Interviewer: What is the target, and where does the binder sit?

Designer: It is a bacterial UBC core domain-containing protein. The site spans parts of two helices and nearby loops, and the binder is a 77-residue minibinder. All structures and binding effects here are computed, not measured.

Interviewer: The target sequence is: MMKERMLKEIELLRAKYPNLQHGENYDWILIPDFPLPDGLNRKQTKLLFLIPSSYPHTAPDNFYVESGLKLSNDNPIQNYSEGAGVPLGGSWGCFSWHAEQWHPSSSTEEGDNLLSFMRSVKIRLRELG

The starting binder is: MKLTPKEKRIEELLKKMLRLGEEVVEAIKRGEFPKEKKERIEAIMEEKLKNAKDIDDVAYIRAKHYAIMKTIEKALR

The first step is Ala63→Glu. What happens?

Designer: Ala63, in the binder's third helix, rests against target Gly111 and Asp112. The mutation is predicted to diminish binding greatly, so the starting design remains the running best. No reliable bound structure emerges. Probably glutamate is too large for this close approach, and its charge is repelled by Asp112.

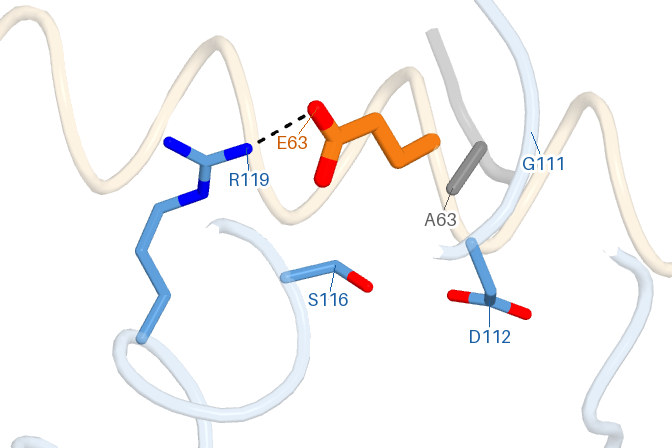
Binder Ala63→Glu near target Gly111 and Asp112, with the old side chain gray, the new one orange and target residues blue. In every panel, a dashed line is a polar contact in that particular model; some don't hold up in repeat predictions, and the text doesn't count them.

Interviewer: What about Tyr60→Phe?

Designer: Binder Tyr60, on the same helix, lies against target Arg119. The variant scores about level with the running best and is not kept. Phenylalanine makes the same contact, suggesting that the tyrosine hydroxyl adds little.

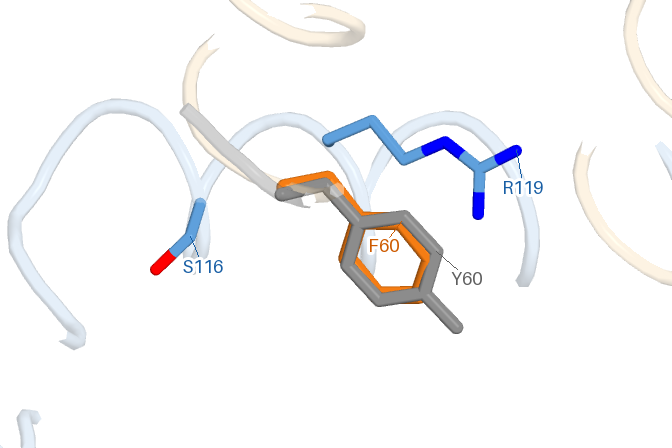
Binder Tyr60→Phe beside target Ser116 and Arg119.

Interviewer: And Ala67→Gly?

Designer: Binder Ala67, further along that helix, contacts target His103. The predicted effect is positive, and Gly67 joins the running best. Glycine only grazes His103, but binder Leu3 now meets target Glu127, binder Tyr60 reaches target Ser116, and binder Lys64 forms a salt bridge with target Asp112. Removing the methyl group may let the helix settle closer, outweighing glycine's usual cost to helix stability.

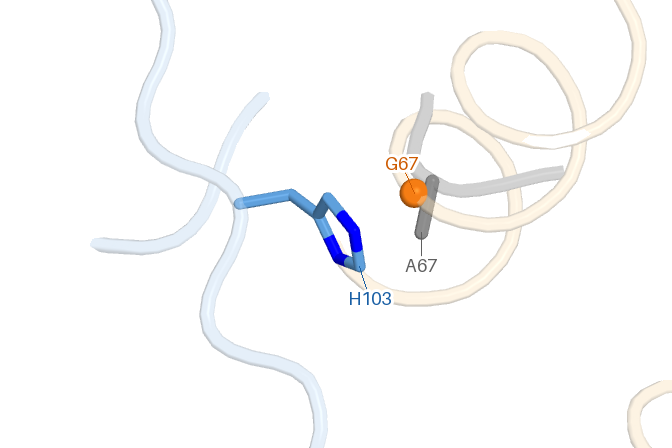
Binder Ala67→Gly beside target His103.

Interviewer: How does Tyr60→Ser/Lys64→Glu fare?

Designer: Binder Tyr60 touches target Ser116 and Arg119, while binder Lys64 pairs with target Asp112. This variant scores far below the running best and is dropped. Its placement on the target is uncertain. Serine gives up the ring's surface, and glutamate would face another acid; either could be responsible.

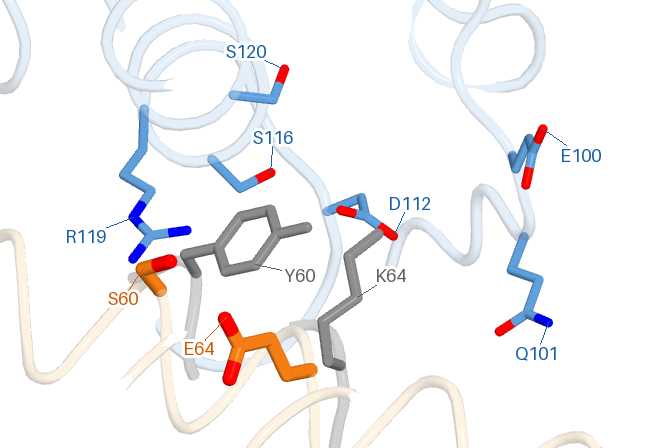
Binder Tyr60→Ser/Lys64→Glu laid onto the earlier design's pose, near target Asp112, Ser116 and Arg119.

Interviewer: What does Thr71→Gly do?

Designer: Binder Thr71, in the third helix, just brushes target His103. Predicted binding is essentially unchanged, so threonine stays. Glycine has no lasting contact with the target, which suggests that the original touch matters little.

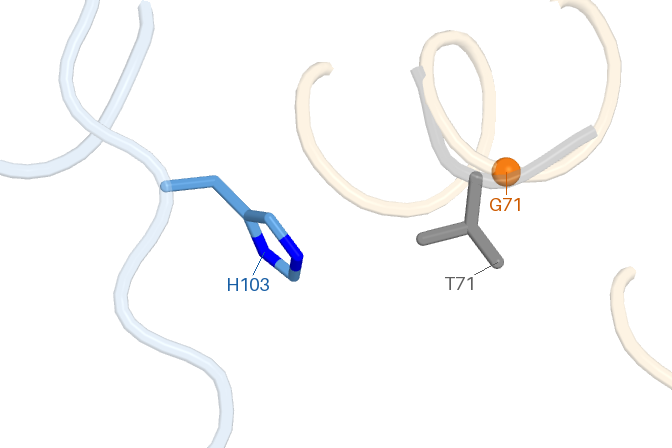
Binder Thr71→Gly near target His103.

Interviewer: The next step is Glu22→Ala/Ala59→Tyr. Where are those?

Designer: Binder Glu22, in the first helix, has no regular target partner, and binder Ala59, in the third, sits against target Leu115. The pair is predicted to diminish binding and is discarded. Ala22 remains out of contact. Tyr59 reaches target Leu12, Thr108, Glu109 and Leu115 and hydrogen-bonds to Glu109, but binder Ile55 loses touch with target Lys16. The bulky ring may displace its neighbours, though an effect of Ala22 cannot be excluded.

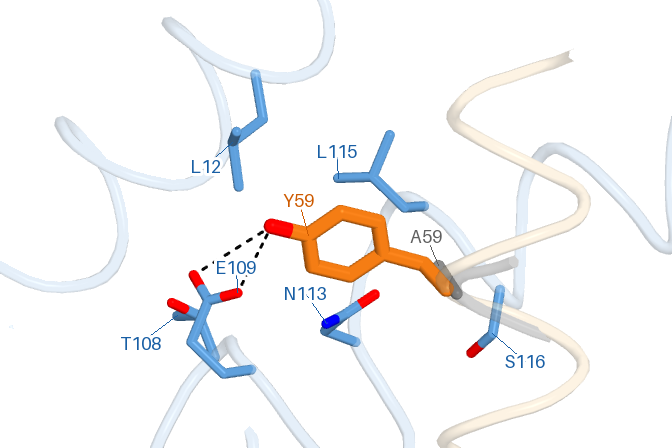
Binder Ala59→Tyr among target Leu12, Thr108, Glu109 and Leu115.

Interviewer: What about Leu14→Ile?

Designer: Binder Leu14, in the first helix, makes glancing contact with target Arg119. The predicted effect is neutral, and leucine is retained. Isoleucine has no persistent contact. Binder Asp57 and Lys64 lose their salt bridges to target Lys122 and Asp112, and binder Tyr60 leaves target Ser116. The contacts do not explain why those losses cost so little.

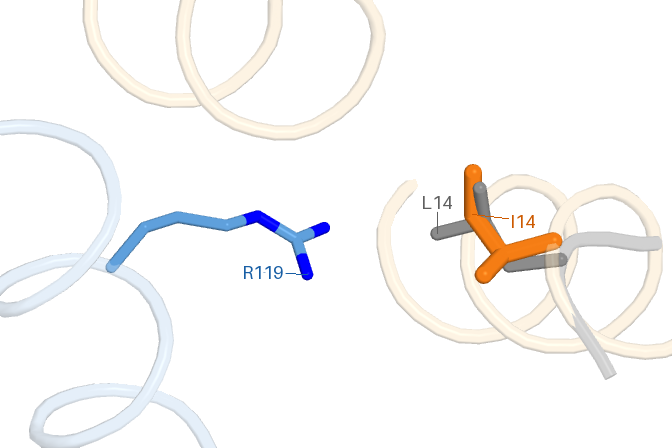
Binder Leu14→Ile near target Arg119.

Interviewer: And Lys2→Asn/Tyr60→His?

Designer: Lys2, in the binder's opening loop, hardly reaches target Arg126, while binder Tyr60 leans on target Ser116 and Arg119. Together the mutations are predicted to boost binding, and both are carried forward. Asn2 nestles against target Pro37, hydrogen-bonds to the backbone of target Asp38, and uses its own backbone to bond with Arg126. His60 keeps tyrosine's partners, and target Lys16 trades packing with binder Ile55 for binder Asp54. Anchoring the loop plausibly helps, but this step cannot divide the credit.

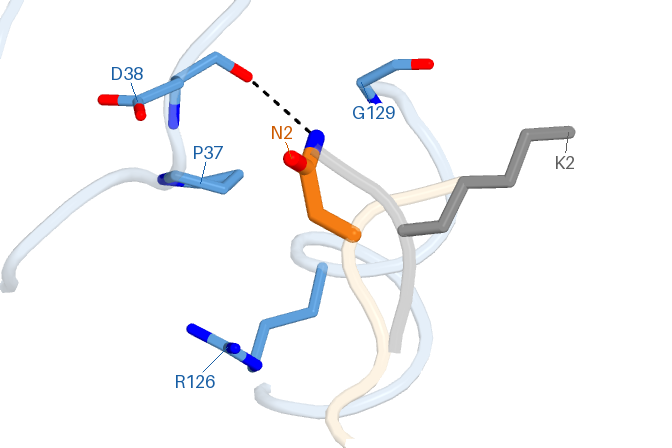
Binder Lys2→Asn beside target Pro37, Asp38 and Arg126.

Interviewer: What happens with Ile55→Glu?

Designer: Binder Ile55 begins the third helix and touches target Leu115. The predicted effect is strongly negative, so the running best stands. Glutamate finds no stable partner. Binder Leu18 and Glu22 pick up target Gln101, while binder Asn2 leaves target Pro37 and binder Glu7 leaves target Ile123. Putting a charge at a hydrophobic contact seems to shift the whole binder.

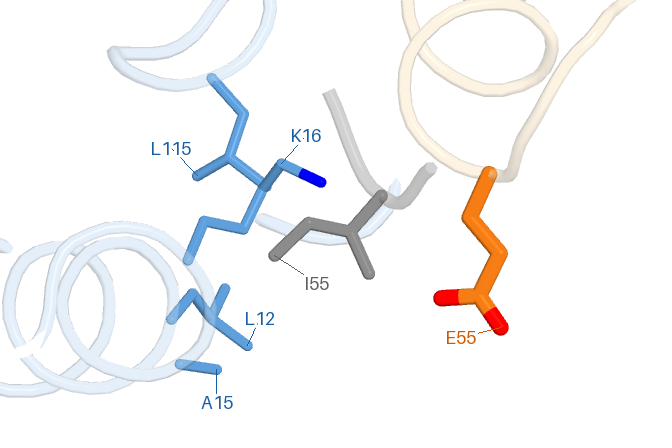
Binder Ile55→Glu near target Leu12, Ala15, Lys16 and Leu115.

Interviewer: How about Gly67→Asn?

Designer: Binder Gly67 only skims target His103. Asparagine scores far below it and is not adopted. The new side chain hydrogen-bonds to target Gln101 and His103, yet distant binder Asn2 loses contacts with target Pro37, Asp38 and Arg126. Since alanine also scores below glycine, the likely lesson is that bulk here props the binder out of position, even when it adds hydrogen bonds.

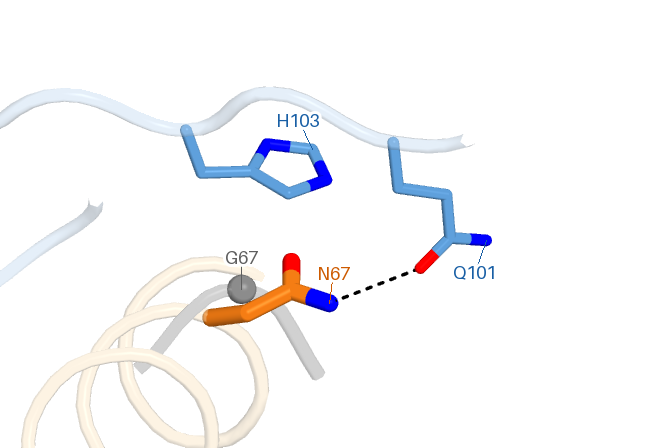
Binder Gly67→Asn beside target Gln101 and His103.

Interviewer: What comes of Glu11→Arg/Asp57→Glu?

Designer: Binder Glu11, in the first helix, forms a salt bridge with target Arg119, and binder Asp57, in the third, pairs with target Arg119 and Lys122. The combination is predicted to diminish binding sharply, and neither mutation is kept. Arg11 lies against target Arg126, bringing positive charges together, and Glu57 holds Arg119 but not Lys122. Binder Asp54 and Asp56 gain bridges to Arg119, while binder Asn2 loses anchoring contacts. Repulsion is a plausible cause, though the longer acid may also fit poorly.

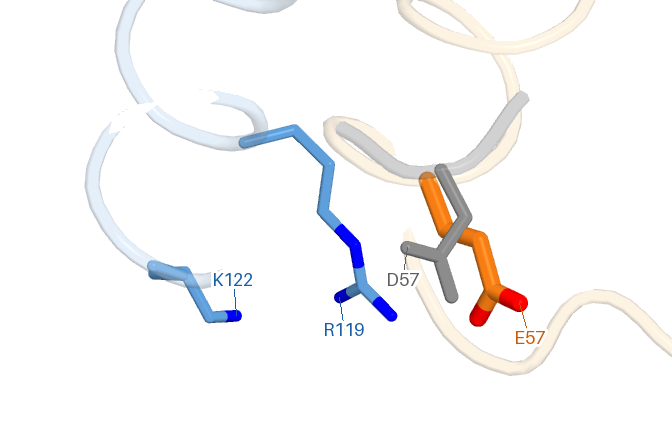
Binder Asp57→Glu beside target Arg119 and Lys122.

Interviewer: And Met1→Ser?

Designer: Binder Met1 makes a backbone-to-backbone hydrogen bond with Gly129, the last residue of the target chain. Serine scores above methionine and enters the running best. That bond persists, and binder Asp54 loses a salt bridge to target Lys122, so the contacts offer no clear explanation. A small polar residue may simply suit the chain end.

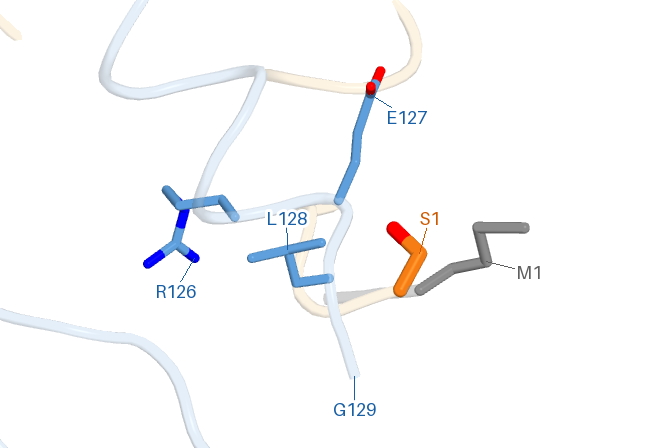
Binder Met1→Ser near target Arg126, Glu127, Leu128 and Gly129.

Interviewer: How does Ile55→Glu/His60→Tyr compare?

Designer: In the running best, binder Ile55 now contacts target Ala15, Lys16 and Leu115. Binder His60 lies against target Ser116 and Arg119 and hydrogen-bonds to target Ser120. The pair has a large negative predicted effect and is set aside. Glu55 loses isoleucine's contacts, Tyr60 keeps the packing without the hydrogen bond, and binder Ala59 parts from Leu115. Position 55 is suspect given its earlier result, but both may contribute.

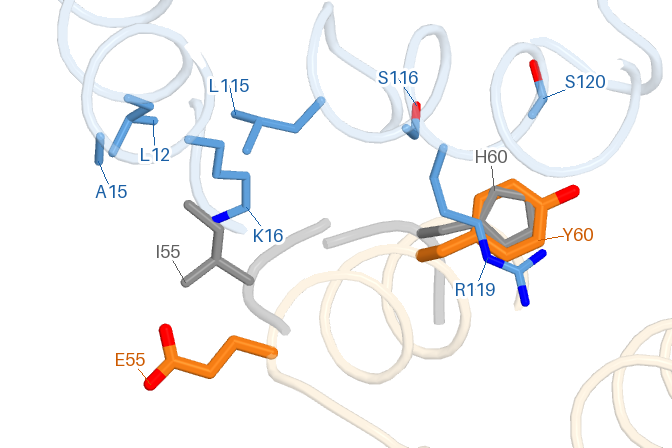
Binder Ile55→Glu/His60→Tyr with target Ala15, Lys16, Leu115, Ser116, Arg119 and Ser120.

Interviewer: What about His60→Tyr alone?

Designer: Binder His60 starts with the same target partners, Ser116, Arg119 and Ser120. Tyrosine scores below the running best, so histidine stays. The larger ring still meets Ser116 and Arg119 but lacks the Ser120 bond, and binder Asp54 disengages from target Lys16. This isolates a benefit of histidine. Given that phenylalanine and tyrosine fare alike, its advantage probably comes from a compact ring with a well-placed nitrogen.

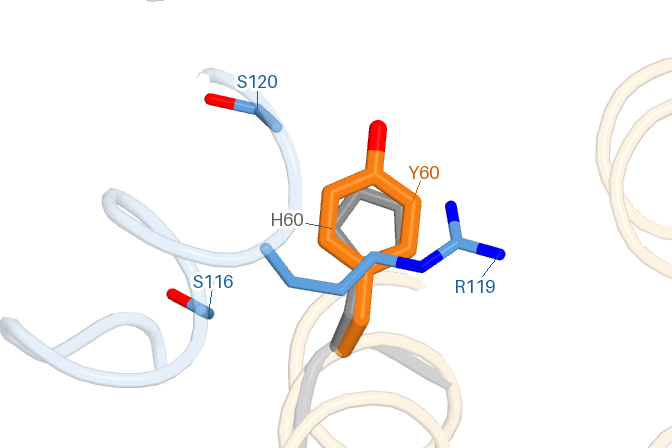
Binder His60→Tyr beside target Ser116, Arg119 and Ser120.

Interviewer: What does Asp56→Leu do?

Designer: Binder Asp56, early in the third helix, sits among target Lys16, Leu115 and Arg119, with salt bridges to target Lys16 and Lys122. Leucine is predicted to diminish binding severely and is rejected. The complex has no dependable predicted arrangement. Leucine is roughly similar in shape but uncharged, so it presumably leaves this positive cluster without a central partner.

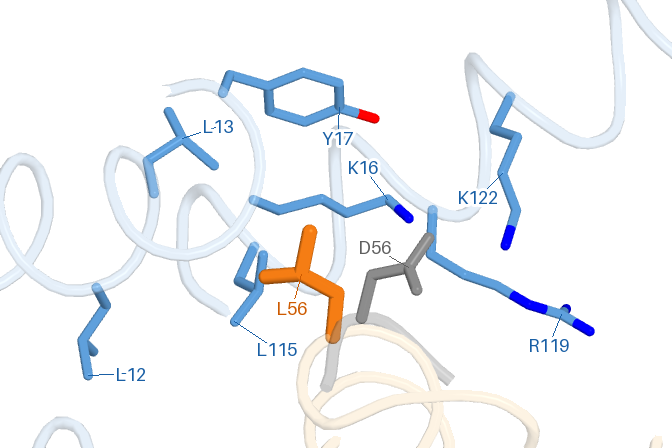
Binder Asp56→Leu laid onto the earlier design's pose, among target Lys16, Leu115, Arg119 and Lys122.

Interviewer: And Ile55→Glu alone, now that Ser1 is present?

Designer: Binder Ile55 covers target Ala15, Lys16 and Leu115. Again the variant scores far below the running best and is dropped. Glutamate makes no sustained contact, and binder Leu3 and Glu7 lift off target Ile123, while contacts appear at target Glu100 and His103. The repeat supports the idea that hydrophobic packing here keeps the binder aligned.

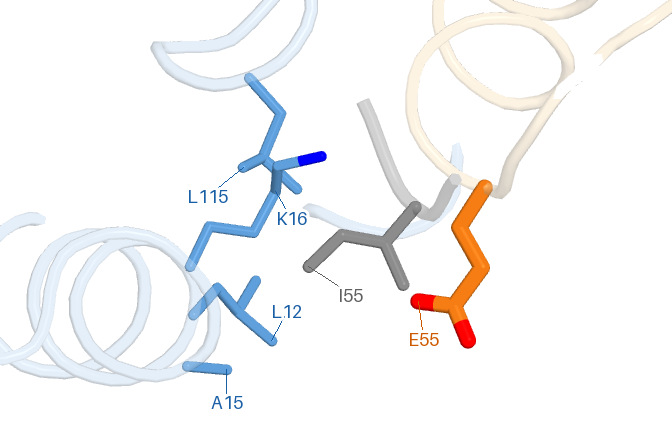
Binder Ile55→Glu beside target Leu12, Ala15, Lys16 and Leu115.

Interviewer: How does Glu7→Asp fare?

Designer: Binder Glu7, in the first helix, lies along target Ile123 and Arg126 and forms a salt bridge with the arginine. The predicted effect is negative, and glutamate remains. Aspartate keeps the bridge and the Ile123 contact but no longer packs against Arg126, and binder Asn2 loses a hydrogen bond to that residue. Some contacts form along the third helix, but glutamate's extra length appears to matter more.

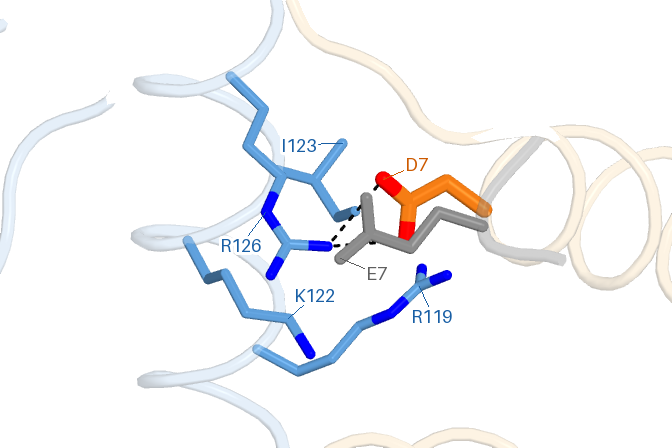
Binder Glu7→Asp near target Ile123 and Arg126.

Interviewer: What about Arg62→Glu?

Designer: Binder Arg62, in the third helix, has only marginal contact with target Glu109. The mutation is predicted to diminish binding greatly and is not kept. No convincing bound position is found. The new acid may repel Glu109 or unsettle the binder's own fold; so faint a contact cannot by itself explain the result.

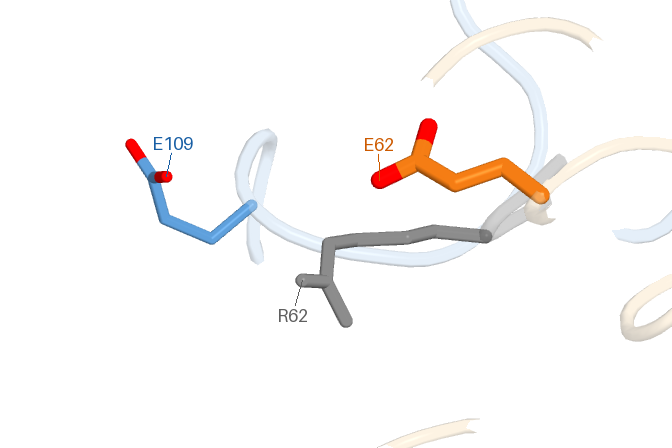
Binder Arg62→Glu laid onto the earlier design's pose, near target Glu109.

Interviewer: Which design is best overall?

Designer: The one carrying Met1→Ser/Lys2→Asn/Tyr60→His/Ala67→Gly. It scores far above the start, and its interface is predicted with confidence.

Its sequence is: SNLTPKEKRIEELLKKMLRLGEEVVEAIKRGEFPKEKKERIEAIMEEKLKNAKDIDDVAHIRAKHYGIMKTIEKALR

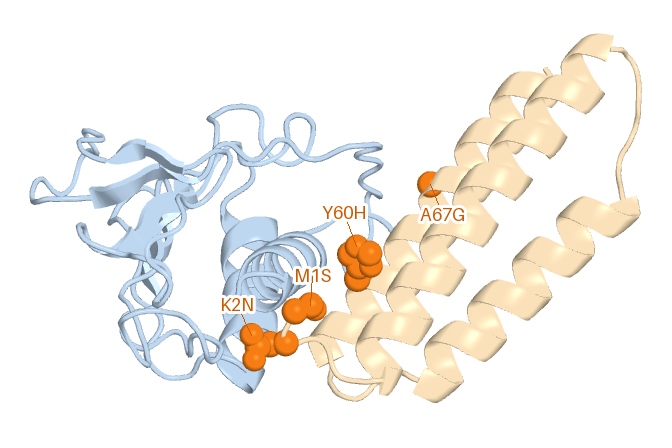
The whole final complex, with the target pale blue, the binder pale orange and side chains that differ from the start as orange spheres.

Interviewer: What does this target want from a binder?

Designer: The predictions favor acids facing the target's Lys16, Arg119, Lys122 and Arg126. The binder supplies Asp54, Asp56, Asp57, Glu11 and Glu7, with glutamate preferred to aspartate at position 7. Hydrophobic contacts accompany them: binder Ile55 and Ala59 against target Leu115, and binder Leu3 against target Ile123.

Along the binder's third helix, they favor histidine at 60, within reach of target Ser120, and very small residues at 63 and 67, beside which Tyr66 lies on the target's loop and Lys64 pairs with target Asp112. At the binder's beginning, the small polar Ser1 and Asn2 hydrogen-bond to the target's tail.

They argue against acids at binder positions 55, 62 and 63, a hydrophobic replacement for Asp56, and bulk at 67. Reversing the charge at 11 or 64 and enlarging 59 also look unfavorable, though that evidence comes only from paired mutations.